Side-chain changes in a minibinder against an Mce-associated membrane protein

A tryptophan flanked by glutamates marked the helical side of the binding site on the target, an Mce-associated membrane protein from Amycolatopsis. Largely nonpolar strands and loops formed the other side. All structures and binding effects described here were computed, and none was measured in a laboratory.

Target sequence: MVKTRTALTSAAVAVAVGAAGWFGYTWWDAAHDDGVHRAVARDQALQAGQQGIAGFNTLDFRQAAAGYDRWVGMSTGEWRDELVKDAEASKKRIADGKTVTEAKILDAAVTDLDDTAGTAKVIAAVEMVVTPEGGGPVTKRLRFQAGVARTDQGWKLNGLSPIPVGDA

Starting binder, 74 residues: SAIYNRFDKEQKKFLTDPKDYKELKKLFDDFVKNGGTADSFLNWLQKQIADYSKTNTKAAIELMILMKILLADM

Modelled complex:
């Protein structure tokens, strides 16, 4: 009786220790892997957001068609579909606008990341140099929020909006 | 104010039946010539774009193109 009880107790302890070790390892591995995937996704979203914000704020009226096609190429989802709609009219408006804009990202951050859905928000402070035809350059500082989404070709822009003065 | 109502009317015409940006640009030029500030117009335009980004993506795109074109005047 005592020997059998001791043997069963020792076997139960060994199973419990093995199960705890196995569950601890599997939870640690899942948590570590999730953390690495999120960190990579955040870095990729940040790069895509900065490139999207800078690229979309780059405008050259002399290269309106090529510039607009670059905007389409960096875009995805409904945002891209809406860029494609009536694109020739939009290219004509850019050409007729007779303005060059250049953009430099001053600072940027990921403000929202959903690694499961493959979406993120990126905010950036942007310095824009704006040169009208026949005029001198004017420097403006604006803020933008970008949406980005993961695709088979990497993270791409799926939305862009300026952030007005006074918004938190 | 009556000035912002006039701008709202003209930008709605642009978005409903988009034309050459020149009509809205002319309205901005007149606004500034009559003592309006470029900063107040820019902030109003940014707010319109931000609002449209939620409900009408094409309008937001077209207003953002307009903003880039008009920035040199602001």
């Amino acid at each position: 009786m005592v020997k059998t009880r001791t043997a069963l107790t020792s076997a139960a302890v060994a199973v419990a220790v093995g199960a705890a070790g196995w569950f601890g390892y599997t939870w640690w591995d899942a948590a570590h892997d999730d953390g690495v995937h999120r960190a990579v996704a955040r870095d990729q979203a940040l790069q895509a957001g900065q490139q999207g914000i800078a690229g979309f704020n780059t405008l050259d009226f002399r290269q309106a068609a090529a510039g607009y096609d670059r905007w389409v190429g960096m875009s995805t989802g409904e945002w891209r579909d809406e860029l494609v709609k009536d694109a020739e009219a939009s290219k004509k408006r850019i050409a007729d606008g007779k303005t060059v804009t250049e953009a430099k990202i001053l600072d940027a951050a990921v403000t929202d990341l959903d690694d499961t859905a493959g979406t993120a928000k990126v905010i950036a402070a942007v310095e824009m140099v704006v040169t009208p035809e026949g005029g001198g350059p004017v420097t403006k500082r604006l803020r933008f929020q970008a949406g980005v989404a993961r695709t088979d070709q990497g993270w791409k822009l799926n939305g862009l909006s300026p952030i007005p003065v006074g918004d938190a | 104010s009556a000035i912002y109502n006039r701008f709202d009317k003209e930008q709605k015409k642009f978005l409903t039946d988009p034309k050459d940006y020149k009509e809205l640009k002319k309205l901005f030029d007149d606004f500034v010539k009559n003592g309006g500030t470029a900063d107040s117009f820019l902030n109003w335009l940014q707010k319109q774009i931000a609002d449209y980004s939620k409900t009408n993506t094409k309008a937001a795109i077209e207003l953002m193109i307009l903003m880039k074109i008009l920035l040199a005047d602001m």

Each candidate was made from the best design so far, called the parent, and its changes were discarded unless stated otherwise. Changed residues always belong to the binder, and the partners they touched belong to the target.

1. The first candidate had tryptophan in place of Phe14, a helix 1 residue that grazed the target's Arg93. Predicted binding held. The larger ring lay against Arg93, but this closer contact apparently added little.

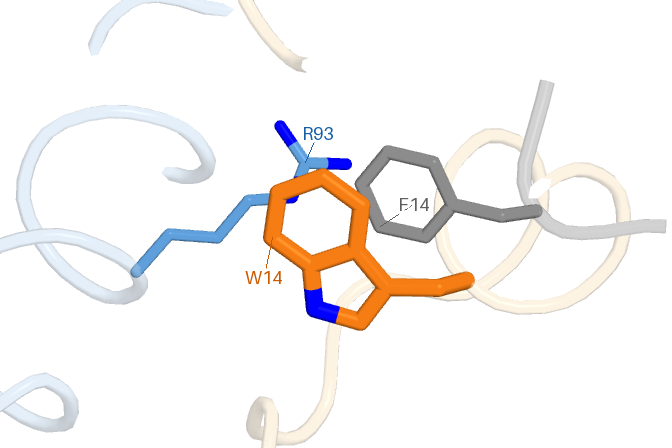
Tryptophan in place of Phe14 near Arg93, with the old side chain gray, the new one orange and the target's residue blue. Dashes in these pictures mark polar contacts in a single prediction; a bond that most other predictions lack is treated as absent in the text.

2. Helix 4 received alanine in place of Ile61, histidine in place of Lys68 and isoleucine in place of Ala72. Ile61 had touched the target's Trp79, Glu82 and Leu83, Lys68 its Asn57 and Leu59, and Ala72 its Val130 and Pro132. The model said the interface weakened. Ala61 kept only Trp79, His68 hydrogen-bonded to Asn57 and traded Leu59 for Met128, and Ile72 kept both partners. Lost bulk at 61 was a plausible cause, though not isolated.

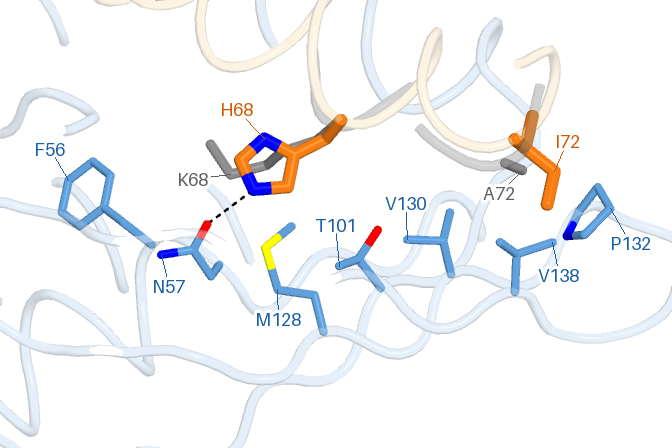
Histidine in place of Lys68 and isoleucine in place of Ala72, near target Asn57, Met128, Val130 and Pro132.

3. Next came methionine in place of both Lys58 and Glu62, and arginine in place of Met67. Lys58 had hydrogen-bonded to the target's Ser90 and the backbone of Glu82 and Lys85. Glu62 had bonded to Ser90 and formed a salt bridge with Arg93, while Met67 had rested on Phe144. The prediction flagged a possible large affinity loss. No reliable placement emerged, so new contacts could not explain it.

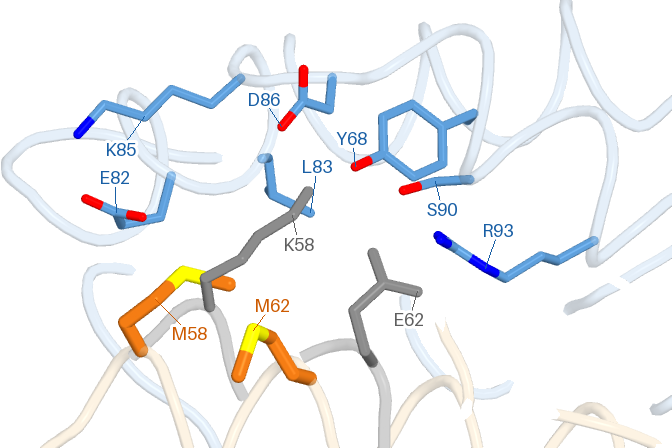
Methionine in place of Lys58 and Glu62, overlaid on the parent's pose near target Glu82, Ser90 and Arg93.

4. This candidate combined tryptophan in place of Phe14, alanine in place of Lys58 and lysine in place of Leu71. Phe14 had grazed Arg93, Lys58 had made the hydrogen bonds just described, and Leu71 had nestled among the target's Met128, Val130 and Leu142. Binding-wise, it was predicted to be severely impaired. Its position on the target was uncertain. As Trp14 alone had been harmless, suspicion fell on the shortened residue 58 or a charge entering the nonpolar patch.

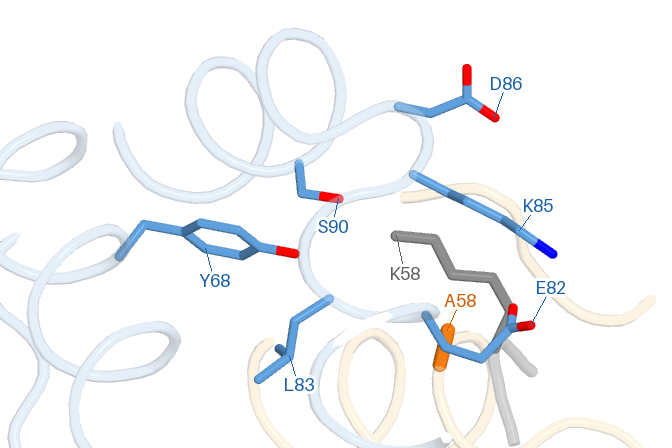
Alanine in place of Lys58, overlaid on the parent's pose near target Glu82, Lys85 and Ser90.

5. The changes were isoleucine in place of Val32, asparagine in place of Met64 and leucine in place of Lys68. Val32, in helix 2, had no lasting partner. Met64 had touched the target's Trp79, Leu160 and Pro162, and Lys68 its Asn57 and Leu59. The computed verdict was stabilizing for binding, and this became the parent. Ile32 made no regular contact, Asn64 only brushed the target, and Leu68 kept the lysine's partners. An uncharged side chain may have suited Leu59 better, but the credit could not be divided.

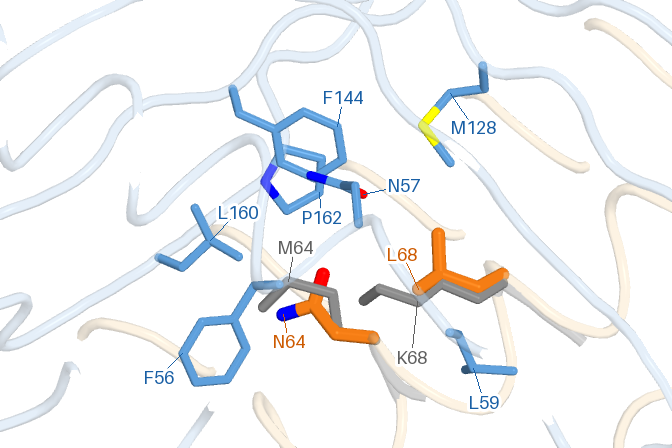
Leucine in place of Lys68 and asparagine in place of Met64, near target Asn57, Leu59, Leu160 and Pro162.

6. Helix 3 took tyrosine in place of Lys47, which had leaned on the target's Pro164. The predicted consequence was that binding held. Tyrosine met the same proline, suggesting that a ring served no better than lysine's hydrocarbon stem.

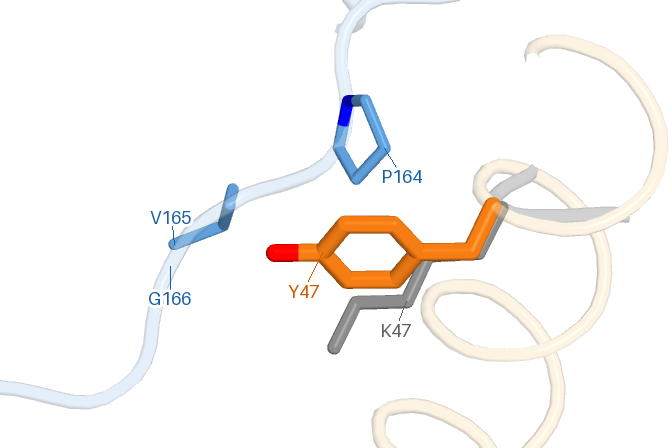
Tyrosine in place of Lys47, near target Pro164 and Val165.

7. This candidate had asparagine in place of Glu62, which had lain against the target's Arg93 and near the like-charged Asp86. Modelling said the interface stayed about as strong. Asn62 removed the charge conflict and hydrogen-bonded to Arg93, perhaps an even exchange for losing a negative charge beside that arginine.

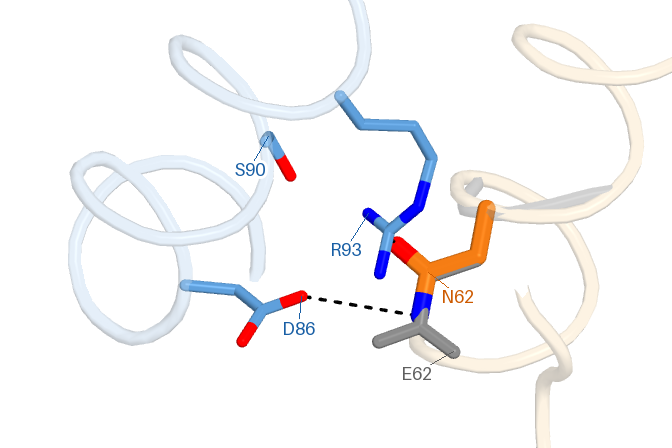
Asparagine in place of Glu62, near target Asp86, Ser90 and Arg93.

8. Tryptophan in place of Gln46 came with lysine in place of Ile61 and tyrosine in place of Ile69. Gln46 had touched the target's Pro162 and Pro164, Ile61 its Trp79, Glu82 and Leu83, and Ile69 its Gly97. The calculation flagged a possible steep fall in affinity. Trp46 added Leu142, Tyr69 added Thr99, and Lys61 formed a salt bridge with Asp86 and a hydrogen bond with Ser90. However, the binder lost packing on Arg93 and Ile94. Burying a charge beside Trp79 and Leu83 may have cost more than the new bonds repaid.

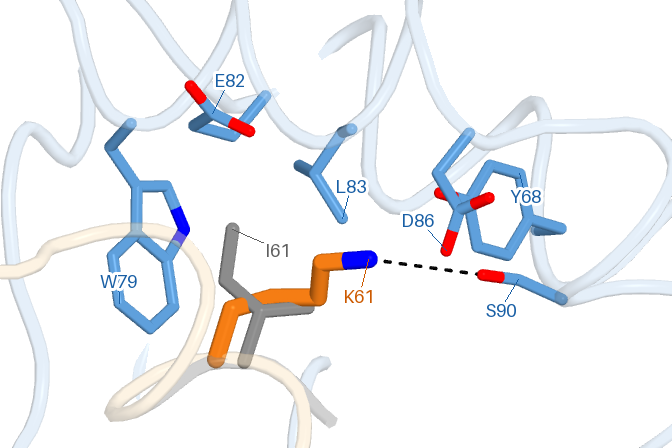
Lysine in place of Ile61, near target Trp79, Leu83, Asp86 and Ser90.

9. The sole change was methionine in place of Gln46, the helix 3 residue against the target's Pro162 and Pro164. For binding, the candidate was predicted to be improved, and it became the parent. Met46 kept both prolines and reached Leu142, its flexible, nonpolar chain probably suiting them better than an amide. Trp46 had also reached Leu142, but its companion changes obscured its own effect.

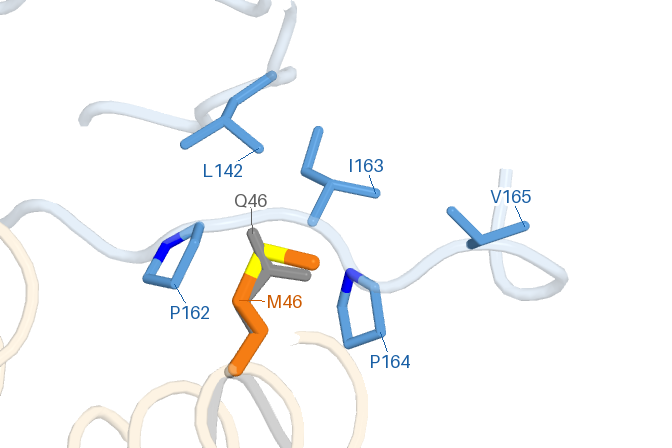
Methionine in place of Gln46, near target Leu142, Pro162 and Pro164.

10. Next was valine in place of Ile69, which had covered the target's Gly97 and made a backbone hydrogen bond to Thr99. The predicted verdict was neutral for binding. Valine preserved both, so the extra carbon seemed dispensable.

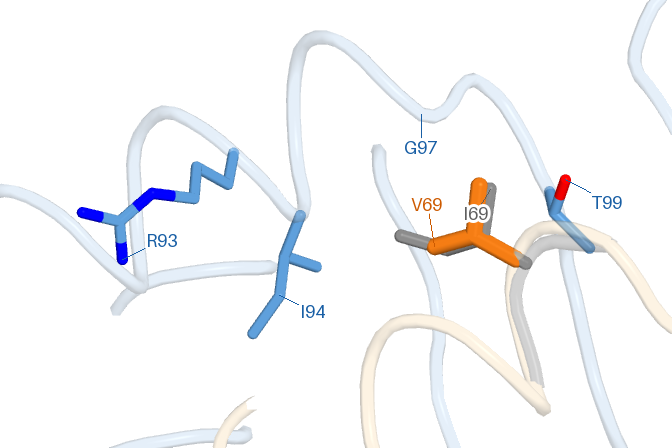
Valine in place of Ile69, near target Gly97 and Thr99.

11. This candidate carried aspartate in place of Phe14, asparagine in place of Met46 and glutamate in place of Met67. Phe14 had rested on the target's Arg93, Met46 on Leu142, Pro162 and Pro164, and Met67 on Phe144 and Pro162. Predicted binding worsened. Asp14 had no lasting partner, Asn46 lost Leu142, and Glu67 left Phe144, only skimming Leu142 and Pro162. Polar groups probably matched this oily surface poorly.

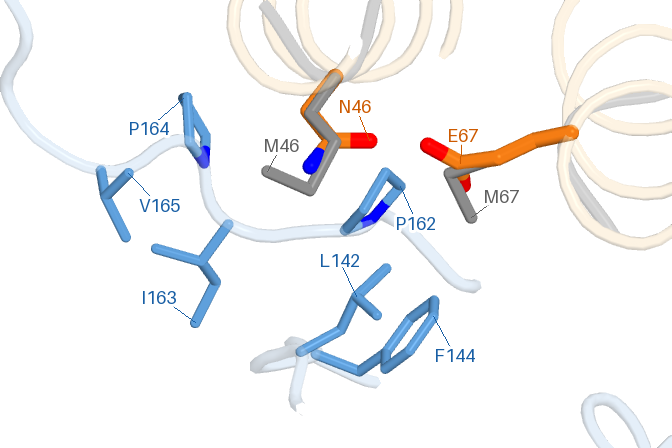
Asparagine in place of Met46 and glutamate in place of Met67, near target Leu142, Phe144 and Pro162.

12. Helix 4 took asparagine in place of Thr57, which had hydrogen-bonded to the target's Glu78 and touched Trp79 and Glu82. According to the model, the interface kept its strength. The asparagine lost only Glu78, suggesting that this bond contributed little.

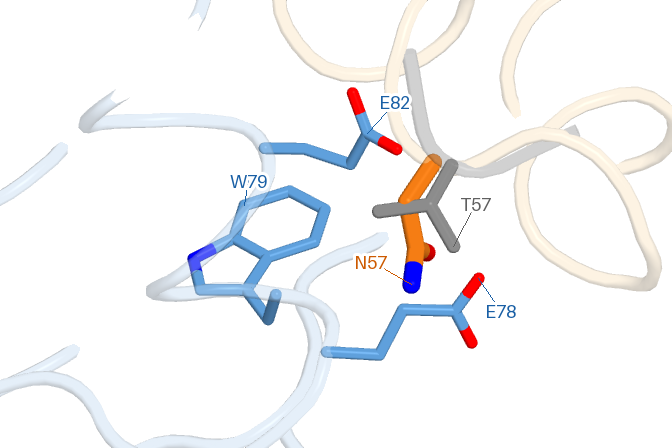
Asparagine in place of Thr57, near target Glu78, Trp79 and Glu82.

13. Isoleucine in place of Phe14 accompanied valine in place of Met67 and histidine in place of Leu71. Phe14 had touched the target's Arg93, Met67 its Phe144 and Pro162, and Leu71 its Met128, Val130, Lys140 and Leu142. A possible large affinity loss was flagged in the prediction. Ile14 retained Arg93, but Val67 had no regular partner and His71 kept only Val130. Uncovering the target's nonpolar strands was the likely cause.

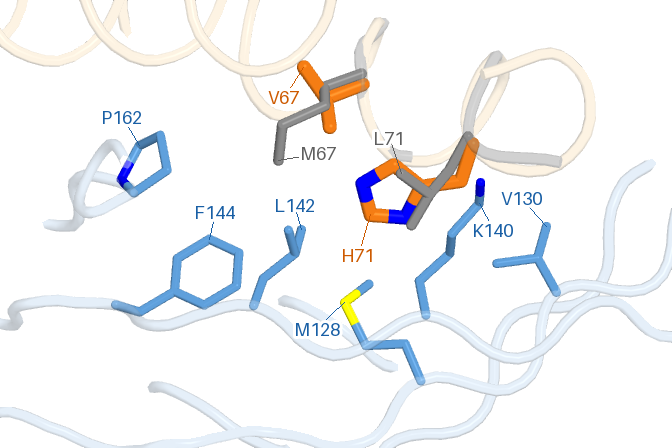
Histidine in place of Leu71 and valine in place of Met67, near target Met128, Val130, Leu142 and Phe144.

14. The changes were tyrosine in place of Asn43, threonine in place of Ser53 and tryptophan in place of Ile65. Asn43 and Ser53 had hydrogen-bonded to the target's backbone at Val165 and Leu160 respectively, and Ile65 had touched Trp71 and Ile94. In terms of binding, the candidate was computed to be impaired. Tyr43 stretched along Pro164 to Ala168, Thr53 met Ser161, and Trp65 added Ser90. Both hydrogen bonds vanished, and the binder's Met46 left Leu142, so the extra bulk may have disturbed the fit.

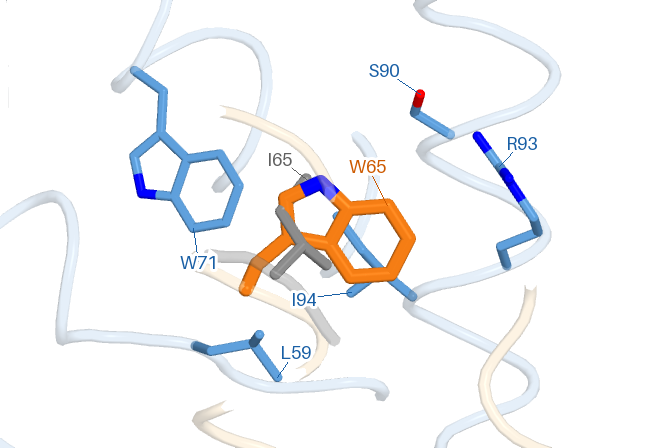
Tryptophan in place of Ile65, near target Trp71, Ser90 and Ile94.

15. This candidate had glutamate in place of Lys13, alanine in place of Ile69 and glycine in place of Leu71. Lys13 had grazed the target's Arg93, Ile69 had met Gly97 and Thr99, and Leu71 had covered the patch around Val130. The predicted consequence was weaker binding. Glu13 and Gly71 made backbone hydrogen bonds to Arg93 and Lys140 respectively, while Ala69 scarcely reached Thr99. These probably could not replace the lost nonpolar packing, and glycine may also have loosened the helix.

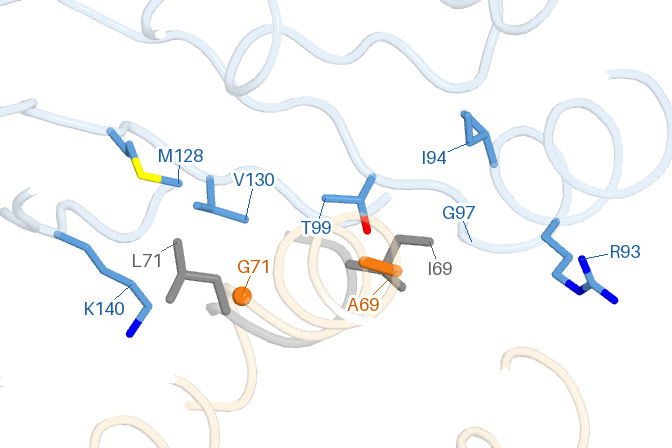
Glycine in place of Leu71 and alanine in place of Ile69, near target Gly97, Thr99, Val130 and Lys140.

16. Helix 1 took alanine in place of Lys12, which had no lasting target contact. The model said the interface was left intact. Alanine found no partner either, consistent with a position outside the site.

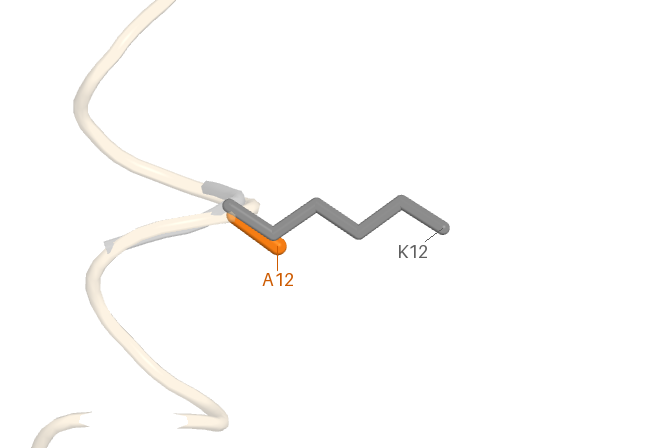
Alanine in place of Lys12, with no target residue near enough to show.

Candidate 9 was the best design overall, with predicted binding far better than at the start and a confidently modelled interface. It carried isoleucine in place of Val32, methionine in place of Gln46, asparagine in place of Met64 and leucine in place of Lys68.

Final sequence: SAIYNRFDKEQKKFLTDPKDYKELKKLFDDFIKNGGTADSFLNWLMKQIADYSKTNTKAAIELNILMLILLADM

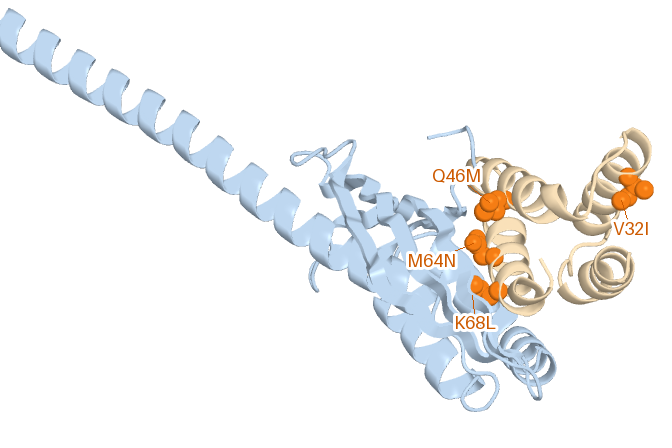
The final complex, with the target pale blue, the binder pale orange and the side chains changed from the start as orange spheres.

The predictions favored a binder presenting medium-sized nonpolar side chains from helices 3 and 4. The clearest case was Met46, against the target's Leu142, Pro162 and Pro164. Evidence from grouped changes also supported Ile61 against Trp79 and Leu83, Ile65 against Trp71 and Ile94, Met67 against Phe144, Leu68 against Leu59, and Leu71 against Met128, Val130 and Leu142. Small polar residues accompanied them, with Asn43, Ser53 and Asn64 hydrogen-bonding to the target's backbone in the final model. Binder positions 12, 14, 47, 57, 62 and 69 each tolerated a change without benefit. The predictions disfavored combinations that put charged, polar or smaller residues at 61, 67 or 71, or added large rings at both 43 and 65.